# Mutations at the interface of a minibinder and a Streptomyces XRE family regulator

The starting design was a 64-residue minibinder directed against an XRE family transcriptional regulator from an unclassified Streptomyces.

Target, possibly one domain of the protein: MQTQRETTAEARALRDTTEQSIAGIARFLQDTFSQRVVAFIAGIEDPKQVGKWCREQNAPRFDSEMRLRTAYQIFKFIESAENLHTARAWMIGMNPQLDDDSPLQAIASERYKEVMTAARAYLQGDL

Starting binder: MKKTVKEFVDEFSKKKGFDEYQKFYLKLVLKQYQNGYSDPDPDDFLPEEEPFVSEAYKEFEKSQ

A model of the two together, with the target as the first chain:
């Protein structure tokens, strides 16, 4: 099914996501993609709200937090098996397994199982 | 007939030879501009407004 390397990377990504604060996740995603892109992932209109999350001036609603944690988990899954540049490129690129949406677009639409399945397929070399 | 942001960005990006990230980012920024969120947050240290966004916005406005 999954390779030994892929399974280890997936477990590590889940652990990292569980251990990291939502403010830390928001900061990481902001530094990786920009504040505007994080707002898109979270399903909110105002990018300035992301900065407030990073500074712990407020917290995202549950649905936004789940989108951000999913983005972080999948990013770390691919990054751990590949590298940061590859993970970023994969997250923003059009993906045929996601009906030509990017993984970020699919996450923003809460298509979490589809994106995780696509990430596993990518690391198995099926993409 | 008026073009959607998506239709405009697809055409503009093809004309300019943009990669997938430039295309995605342009779509996002133009939608945020339409909704009144054009100013960057001071805490966003990622790239300054890219020059192609200003050019694209001017072209998009003309097409409306």
């Amino acid at each position: 099914m999954q390779t030994q390397r892929e399974t280890t990377a997936e477990a590590r990504a889940l652990r990292d996501t569980t251990e990291q604060s939502i403010a830390g996740i928001a900061r990481f995603l902001q530094d990786t993609f920009s504040q505007r892109v994080v707002a898109f992932i979270a399903g909110i209109e105002d990018p300035k709200q992301v900065g407030k999350w990073c500074r712990e001036q407020n917290a995202p609603r549950f649905d936004s937090e789940m989108r951000l944690r999913t983005a972080y988990q999948i990013f770390k899954f691919i990054e751990s098996a590949e590298n940061l540049h590859t993970a970023r490129a994969w997250m923003i690129g059009m993906n045929p397994q996601l009906d030509d949406d990017s993984p970020l677009q699919a996450i923003a639409s809460e298509r979490y199982k589809e994106v995780m399945t696509a990430a596993r397929a990518y690391l198995q070399g099926d993409l | 007939m008026k073009k959607t942001v998506k239709e405009f960005v697809d055409e503009f990006s093809k004309k300019k030879g943009f990669d997938e990230y430039q295309k995605f980012y342009l779509k996002l920024v133009l939608k945020q501009y339409q909704n009144g969120y054009s100013d960057p947050d001071p805490d966003d240290f990622l790239p300054e407004e890219e020059p192609f966004v200003s050019e694209a916005y001017k072209e998009f406005e003309k097409s409306q």

All structures and effects on binding are a prediction model's presumably reasonable guesses, and none was measured.

The binder's second helix lay across a largely hydrophobic surface, with Y21 on target I92, F24 on target F40, Y25 on target V37, and L28 against target R36, V37 and F40. Target R36 also touched binder V29 and formed hydrogen bonds with binder Q32 and the backbone of Y37 and S38 in the following loop. Farther along that loop, binder D41 made a salt bridge with target R55.

Each mutant was made from, and compared with, the best design so far, called the parent. All mutations were in the binder.

## The loop and the second helix

Y37H/D43E altered a tyrosine that rested on target E45, D46 and P47, and an aspartate that grazed target R55. Predicted affinity fell sharply. The mutant could not be placed reliably on the target. Histidine may have covered the target loop less well than tyrosine, although the two mutations were not separated.

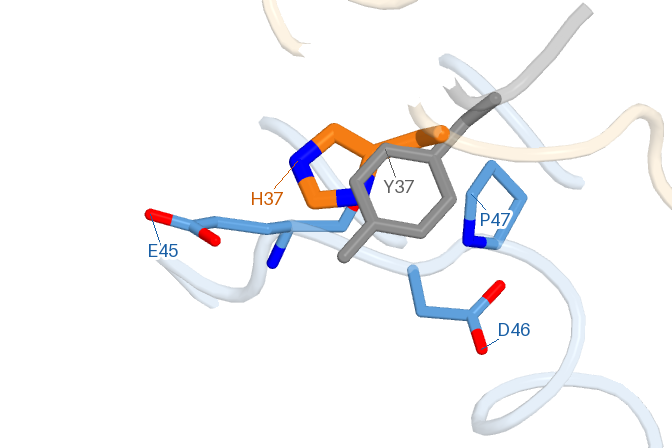
Y37H beside target E45, D46 and P47, with the old side chain in gray, the new one in orange and target residues in blue. Each close-up shows one of several predicted models, with close polar atoms joined by dashes; the discussion ignores those that don't recur across predictions.

In E20D/P40K, the original glutamate had no lasting target contact, and the proline lightly brushed target R36 and K48. The pair was predicted to impair binding severely, and no dependable pose emerged. A lysine near two basic target residues could have been repelled, but its effect was not isolated.

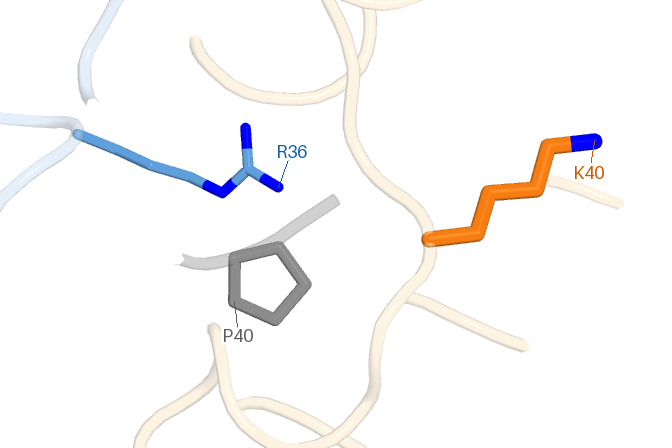
P40K near target R36, with the mutant laid onto the parent's pose.

Y37R changed only the tyrosine lying on target E45, D46 and P47. Computed binding went down, and the binder's position became uncertain. Despite the nearby acidic residues, a flexible positive side chain apparently did not substitute for the tyrosine ring.

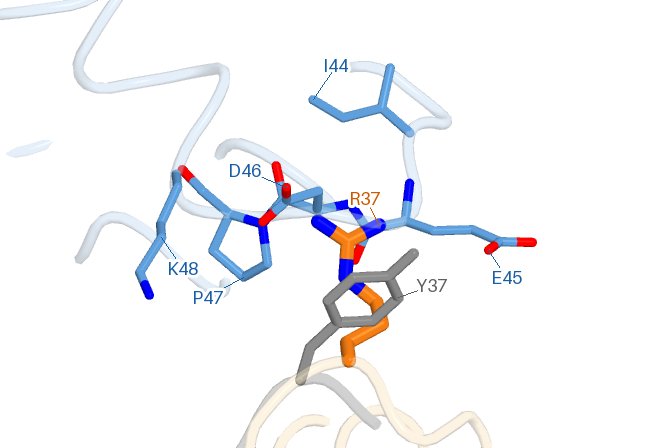
Y37R superimposed on the parent's pose, alongside target residues I44 to K48.

E20D/V29A/L46F involved the free glutamate, the valine on target R36, and a loop leucine that just reached target Q30 and S34. Predicted affinity rose greatly, and this mutant became the parent. F46 settled against target F33 and S34, A29 still touched target R36, and D20 grazed target M94. Binder E50 gained a salt bridge with target R36, while Y37 lost its backbone hydrogen bond to that arginine. The phenyl ring plausibly added packing, and alanine may have given the arginine room, but no single mutation could be credited.

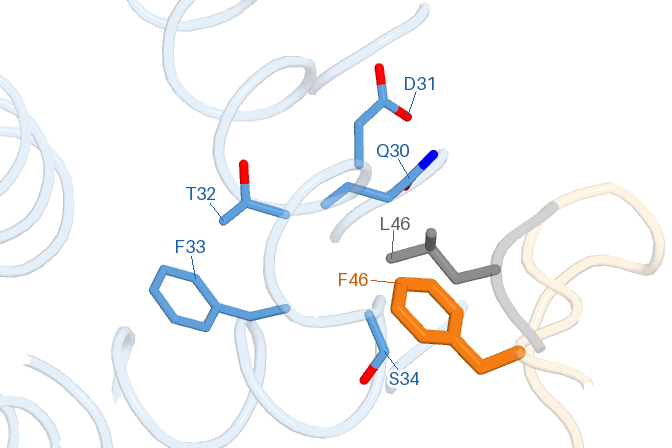
L46F beside target residues Q30 to S34.

L28Y/D44N replaced the leucine seated on target R36, V37 and F40 and an aspartate against target Q30 and Q35. The combination was expected to reduce affinity strongly. With no reliable complex to inspect, crowding by tyrosine and loss of the loop's charge both remained possible causes.

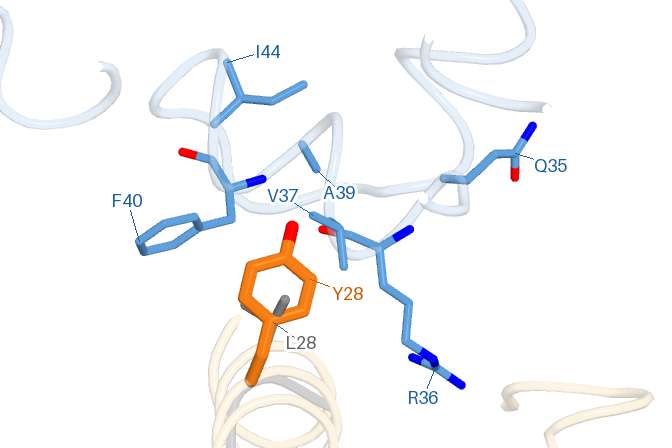
L28Y laid onto the parent's pose, with target residues including R36, V37 and F40.

## The loop and the third helix

F45L changed a loop residue that made no persistent contact with the target. Computed binding went up, and the mutation was carried forward. L45 was equally detached, but binder D20 now packed against target M94, N35 hydrogen-bonded to target E45, and P40 met target P47. The benefit was presumably indirect, perhaps arising from how the loop settled around a smaller side chain.

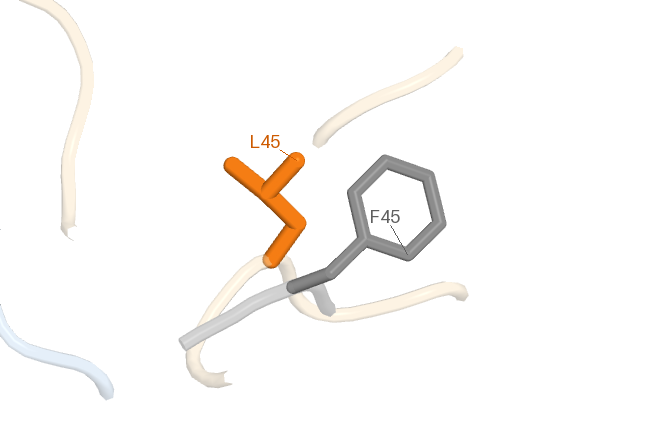
F45L, with no target residue near enough to be drawn.

P40V/P51E removed two prolines. P40 lay against target Q35, R36 and P47 and made a backbone hydrogen bond to target K48, whereas P51, in the third helix, had no regular partner on the target. This mutant was predicted to improve binding and became the parent. V40 kept the same packing partners without the hydrogen bond, and E51 stayed off the interface. Binder D43 gained a salt bridge with target R27 and F46 reached target D31, although several contacts disappeared, including a salt bridge from binder D41 to target K48. A less constrained backbone may have let the loop reseat, through either mutation or both.

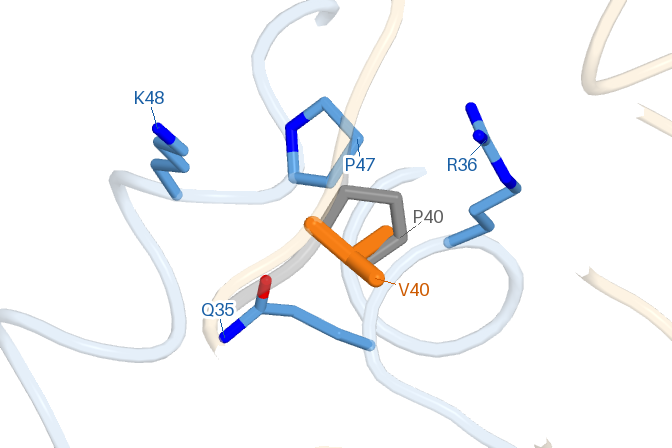
P40V among target Q35, R36, P47 and K48.

## Around target R36

In L28M/E50D, both original residues touched target R36: the leucine packed against it and target V37 and F40, and the glutamate formed a salt bridge. Predicted affinity dropped steeply. M28 and D50 kept the same partners, so their own contacts did not explain the loss. Binder A29 and Y57 lost their contacts with the arginine while Y33 and the Y37 backbone gained them, suggesting a less favorable arrangement around it.

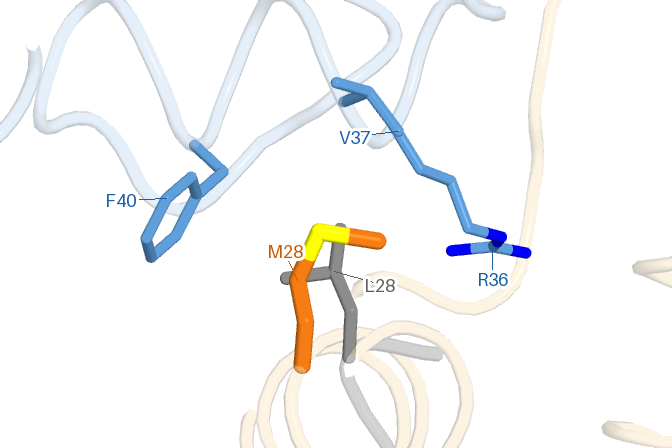
L28M against target R36, V37 and F40.

Q32K/Y37F changed the glutamine that hydrogen-bonded to the backbone and side chain of target R36, along with the tyrosine on target E45 and D46. Computed binding went far down, leaving no trustworthy pose. Lysine cannot accept hydrogen bonds as glutamine does and would bring positive charge to the arginine. That was a likely cause, though loss of the tyrosine hydroxyl could have contributed.

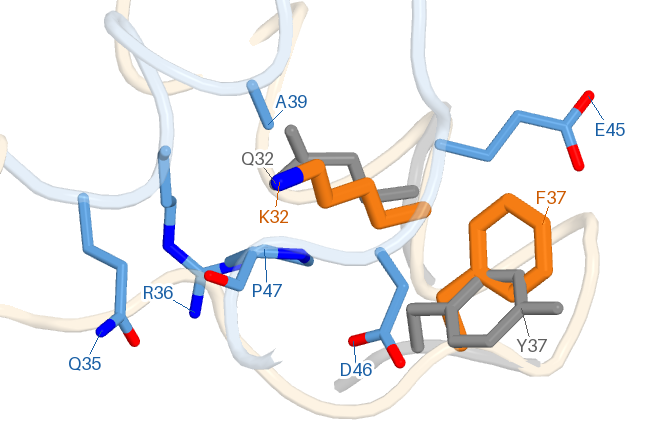
Q32K/Y37F overlaid on the parent's pose, with target residues including R36, E45, D46 and P47.

## The surfaces at target F33 and F40

F46D/E50R replaced the ring on target D31, F33 and S34 and reversed the charge of the glutamate paired with target R36. A large reduction in affinity was predicted. Neither new residue held a target contact, and the salt bridge from binder D43 to target R27 vanished. Both mutations probably traded a favorable interaction for a like charge nearby.

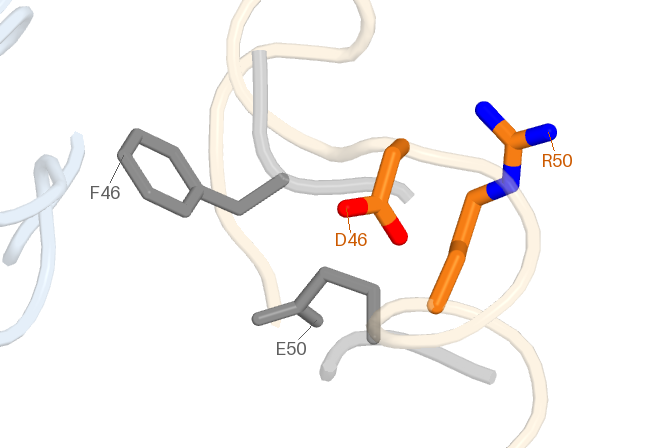
F46D/E50R, with the parent laid onto the new pose and no target residue close enough to be drawn.

L28I/F46G moved the branch point of the side chain on target R36, V37 and F40 and removed the ring beside target F33. It was expected to reduce affinity. I28 retained the leucine's partners, but G46 had none, and D43 again parted from target R27. New contacts from binder Y21 to target S34 and R88, and from F24 to target I92, seemingly did not compensate.

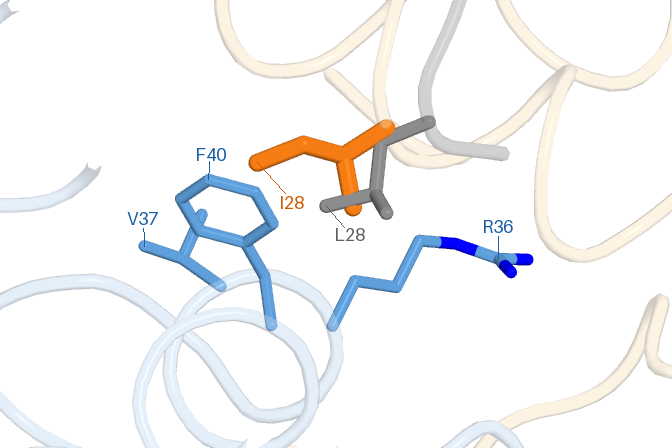
L28I from L28I/F46G, with target R36, V37 and F40.

L28I/V40D/F46L altered the same two packing residues, plus the valine on target Q35, R36 and P47. Predicted affinity fell markedly. I28 again kept its partners, but D40 only skimmed target K48 and L46 made no stable contact. The loop appeared to have loosened, possibly because aspartate and leucine supplied less nonpolar surface than the residues they replaced.

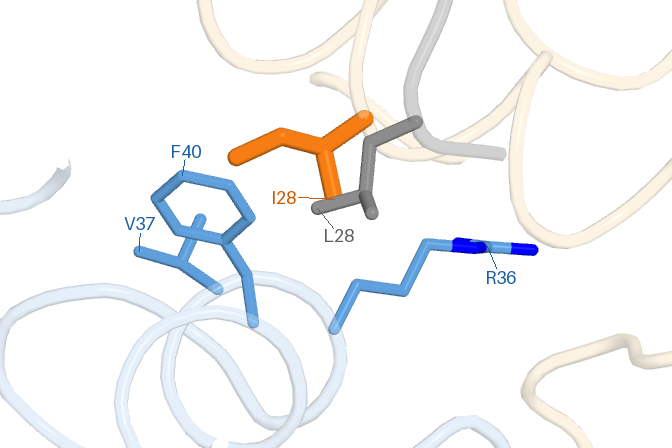
L28I from L28I/V40D/F46L, with target R36, V37 and F40.

## Around target Q35

D41Q/D44L neutralized two loop aspartates. D41 had hydrogen-bonded to target Q35 and paired with target R55, while D44 touched target S34 and Q35 and hydrogen-bonded to the latter's backbone. The mutations were predicted to impair binding greatly, and the complex could not be modelled with confidence. Glutamine cannot form the salt bridge, nor can a leucine side chain form the hydrogen bond, so the loop probably lost polar anchors.

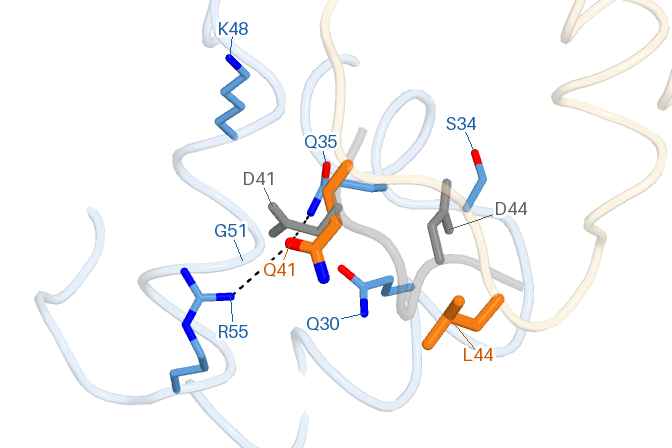
D41Q/D44L with target residues including S34, Q35, K48 and R55.

D44V/V53T changed the aspartate at target S34 and Q35 and a third-helix valine at the fringe of target R36. Computed binding went down sharply. V44 had no consistent target contact, T53 remained marginal, and binder V40 lost its packing on target Q35 and P47. The result was consistent with aspartate 44 securing the loop, although that position was never mutated alone.

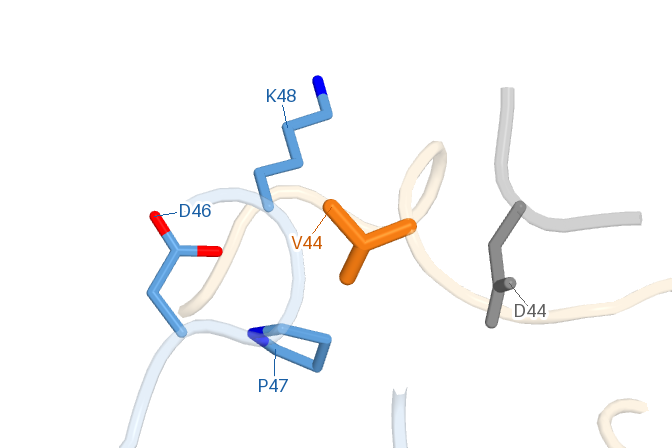
D44V with target D46, P47 and K48, the parent being laid onto the new pose.

## Hydrophobic contacts of the helix and loop

L28F placed an aromatic ring where leucine met target R36, V37 and F40. Predicted affinity fell steeply, and no binding mode was well defined. Taken with the tyrosine-containing mutant, this suggested too little room for a ring.

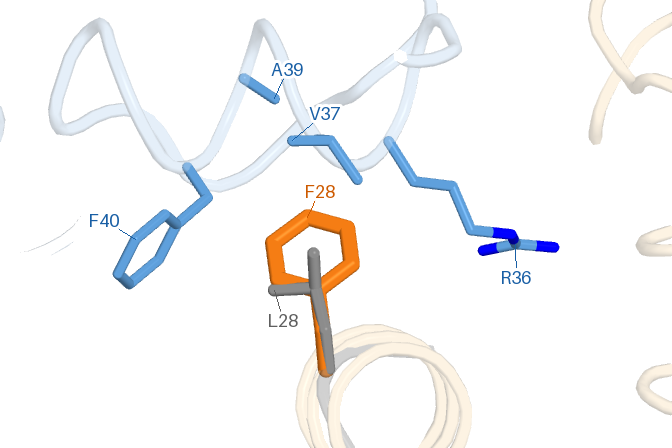
L28F superimposed on the parent's pose, next to target R36, V37, A39 and F40.

Y21T/F46L replaced two aromatic residues, one on target I92 and the other on target D31, F33 and S34. The pair was expected to reduce affinity greatly. T21 still touched target I92 and L46 retained target F33 and S34, but the contact with target D31 and the salt bridge to target R27 were gone. Smaller side chains may have packed less fully at either site.

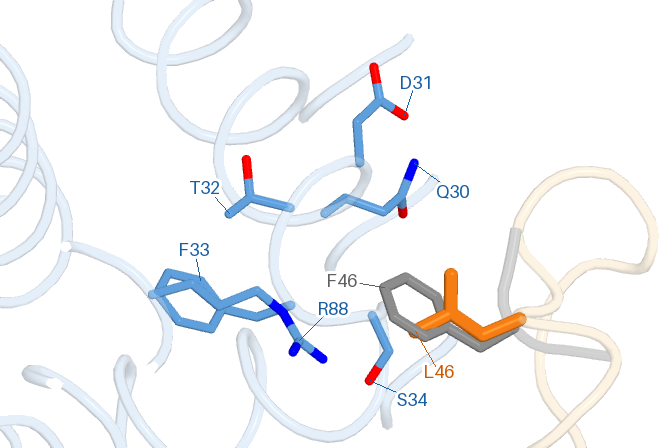
F46L near target residues Q30 to S34 and R88.

F46N exchanged only the ring on target D31, F33 and S34, for a small amide. Computed binding went down. N46 scarcely reached target F33 and S34, and binder D43 lost target R27, as in every mutant that removed F46. The ring therefore probably both packed on the target and helped position the loop.

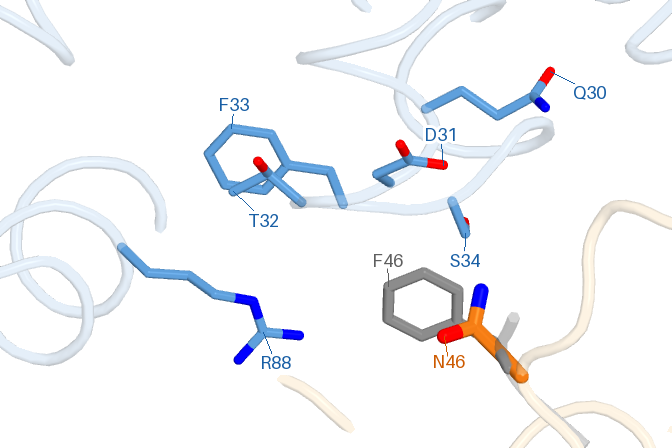
F46N near target residues Q30 to S34 and R88.

## The interface as a whole

The best design carried E20D/V29A/P40V/F45L/L46F/P51E. Its predicted affinity was far above that of the start, and its interface was modelled confidently.

Final binder: MKKTVKEFVDEFSKKKGFDDYQKFYLKLALKQYQNGYSDVDPDDLFPEEEEFVSEAYKEFEKSQ

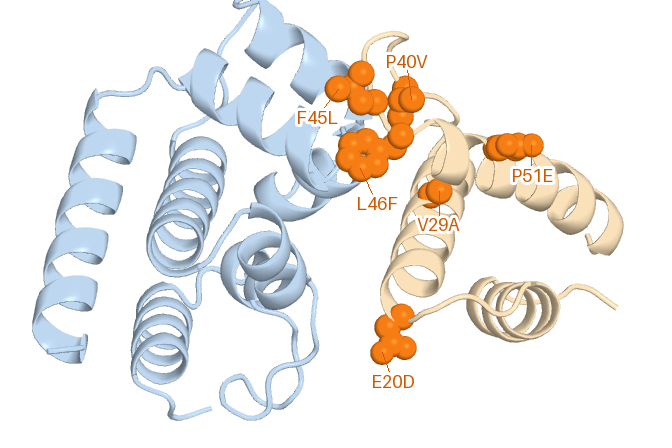
The final complex, with the target in pale blue, the binder in pale orange and side chains that differ from the start as orange spheres.

The predictions favored a binder that surrounded target R36, with hydrogen bonds from Q32, Y57 and the S38 backbone, a salt bridge from E50, and compact nonpolar residues at 29 and 40. Leucine was preferred at binder position 28, on target V37 and F40, supported by the aromatic Y21, F24 and Y25 along the same helix. In the binder's loop, the favored residues were tyrosine 37 against target E45 and D46, phenylalanine 46 against target F33, and aspartates 41, 43 and 44 engaging target R55, R27 and Q35, respectively. Leucine was preferred to phenylalanine at 45 despite lacking steady contact.

Single mutations argued against phenylalanine at 28, arginine at 37 and asparagine at 46. Less directly, the combined mutants suggested avoiding positive charge near target R36, other replacements for L28 or F46, and removal of the aspartates that held target Q35.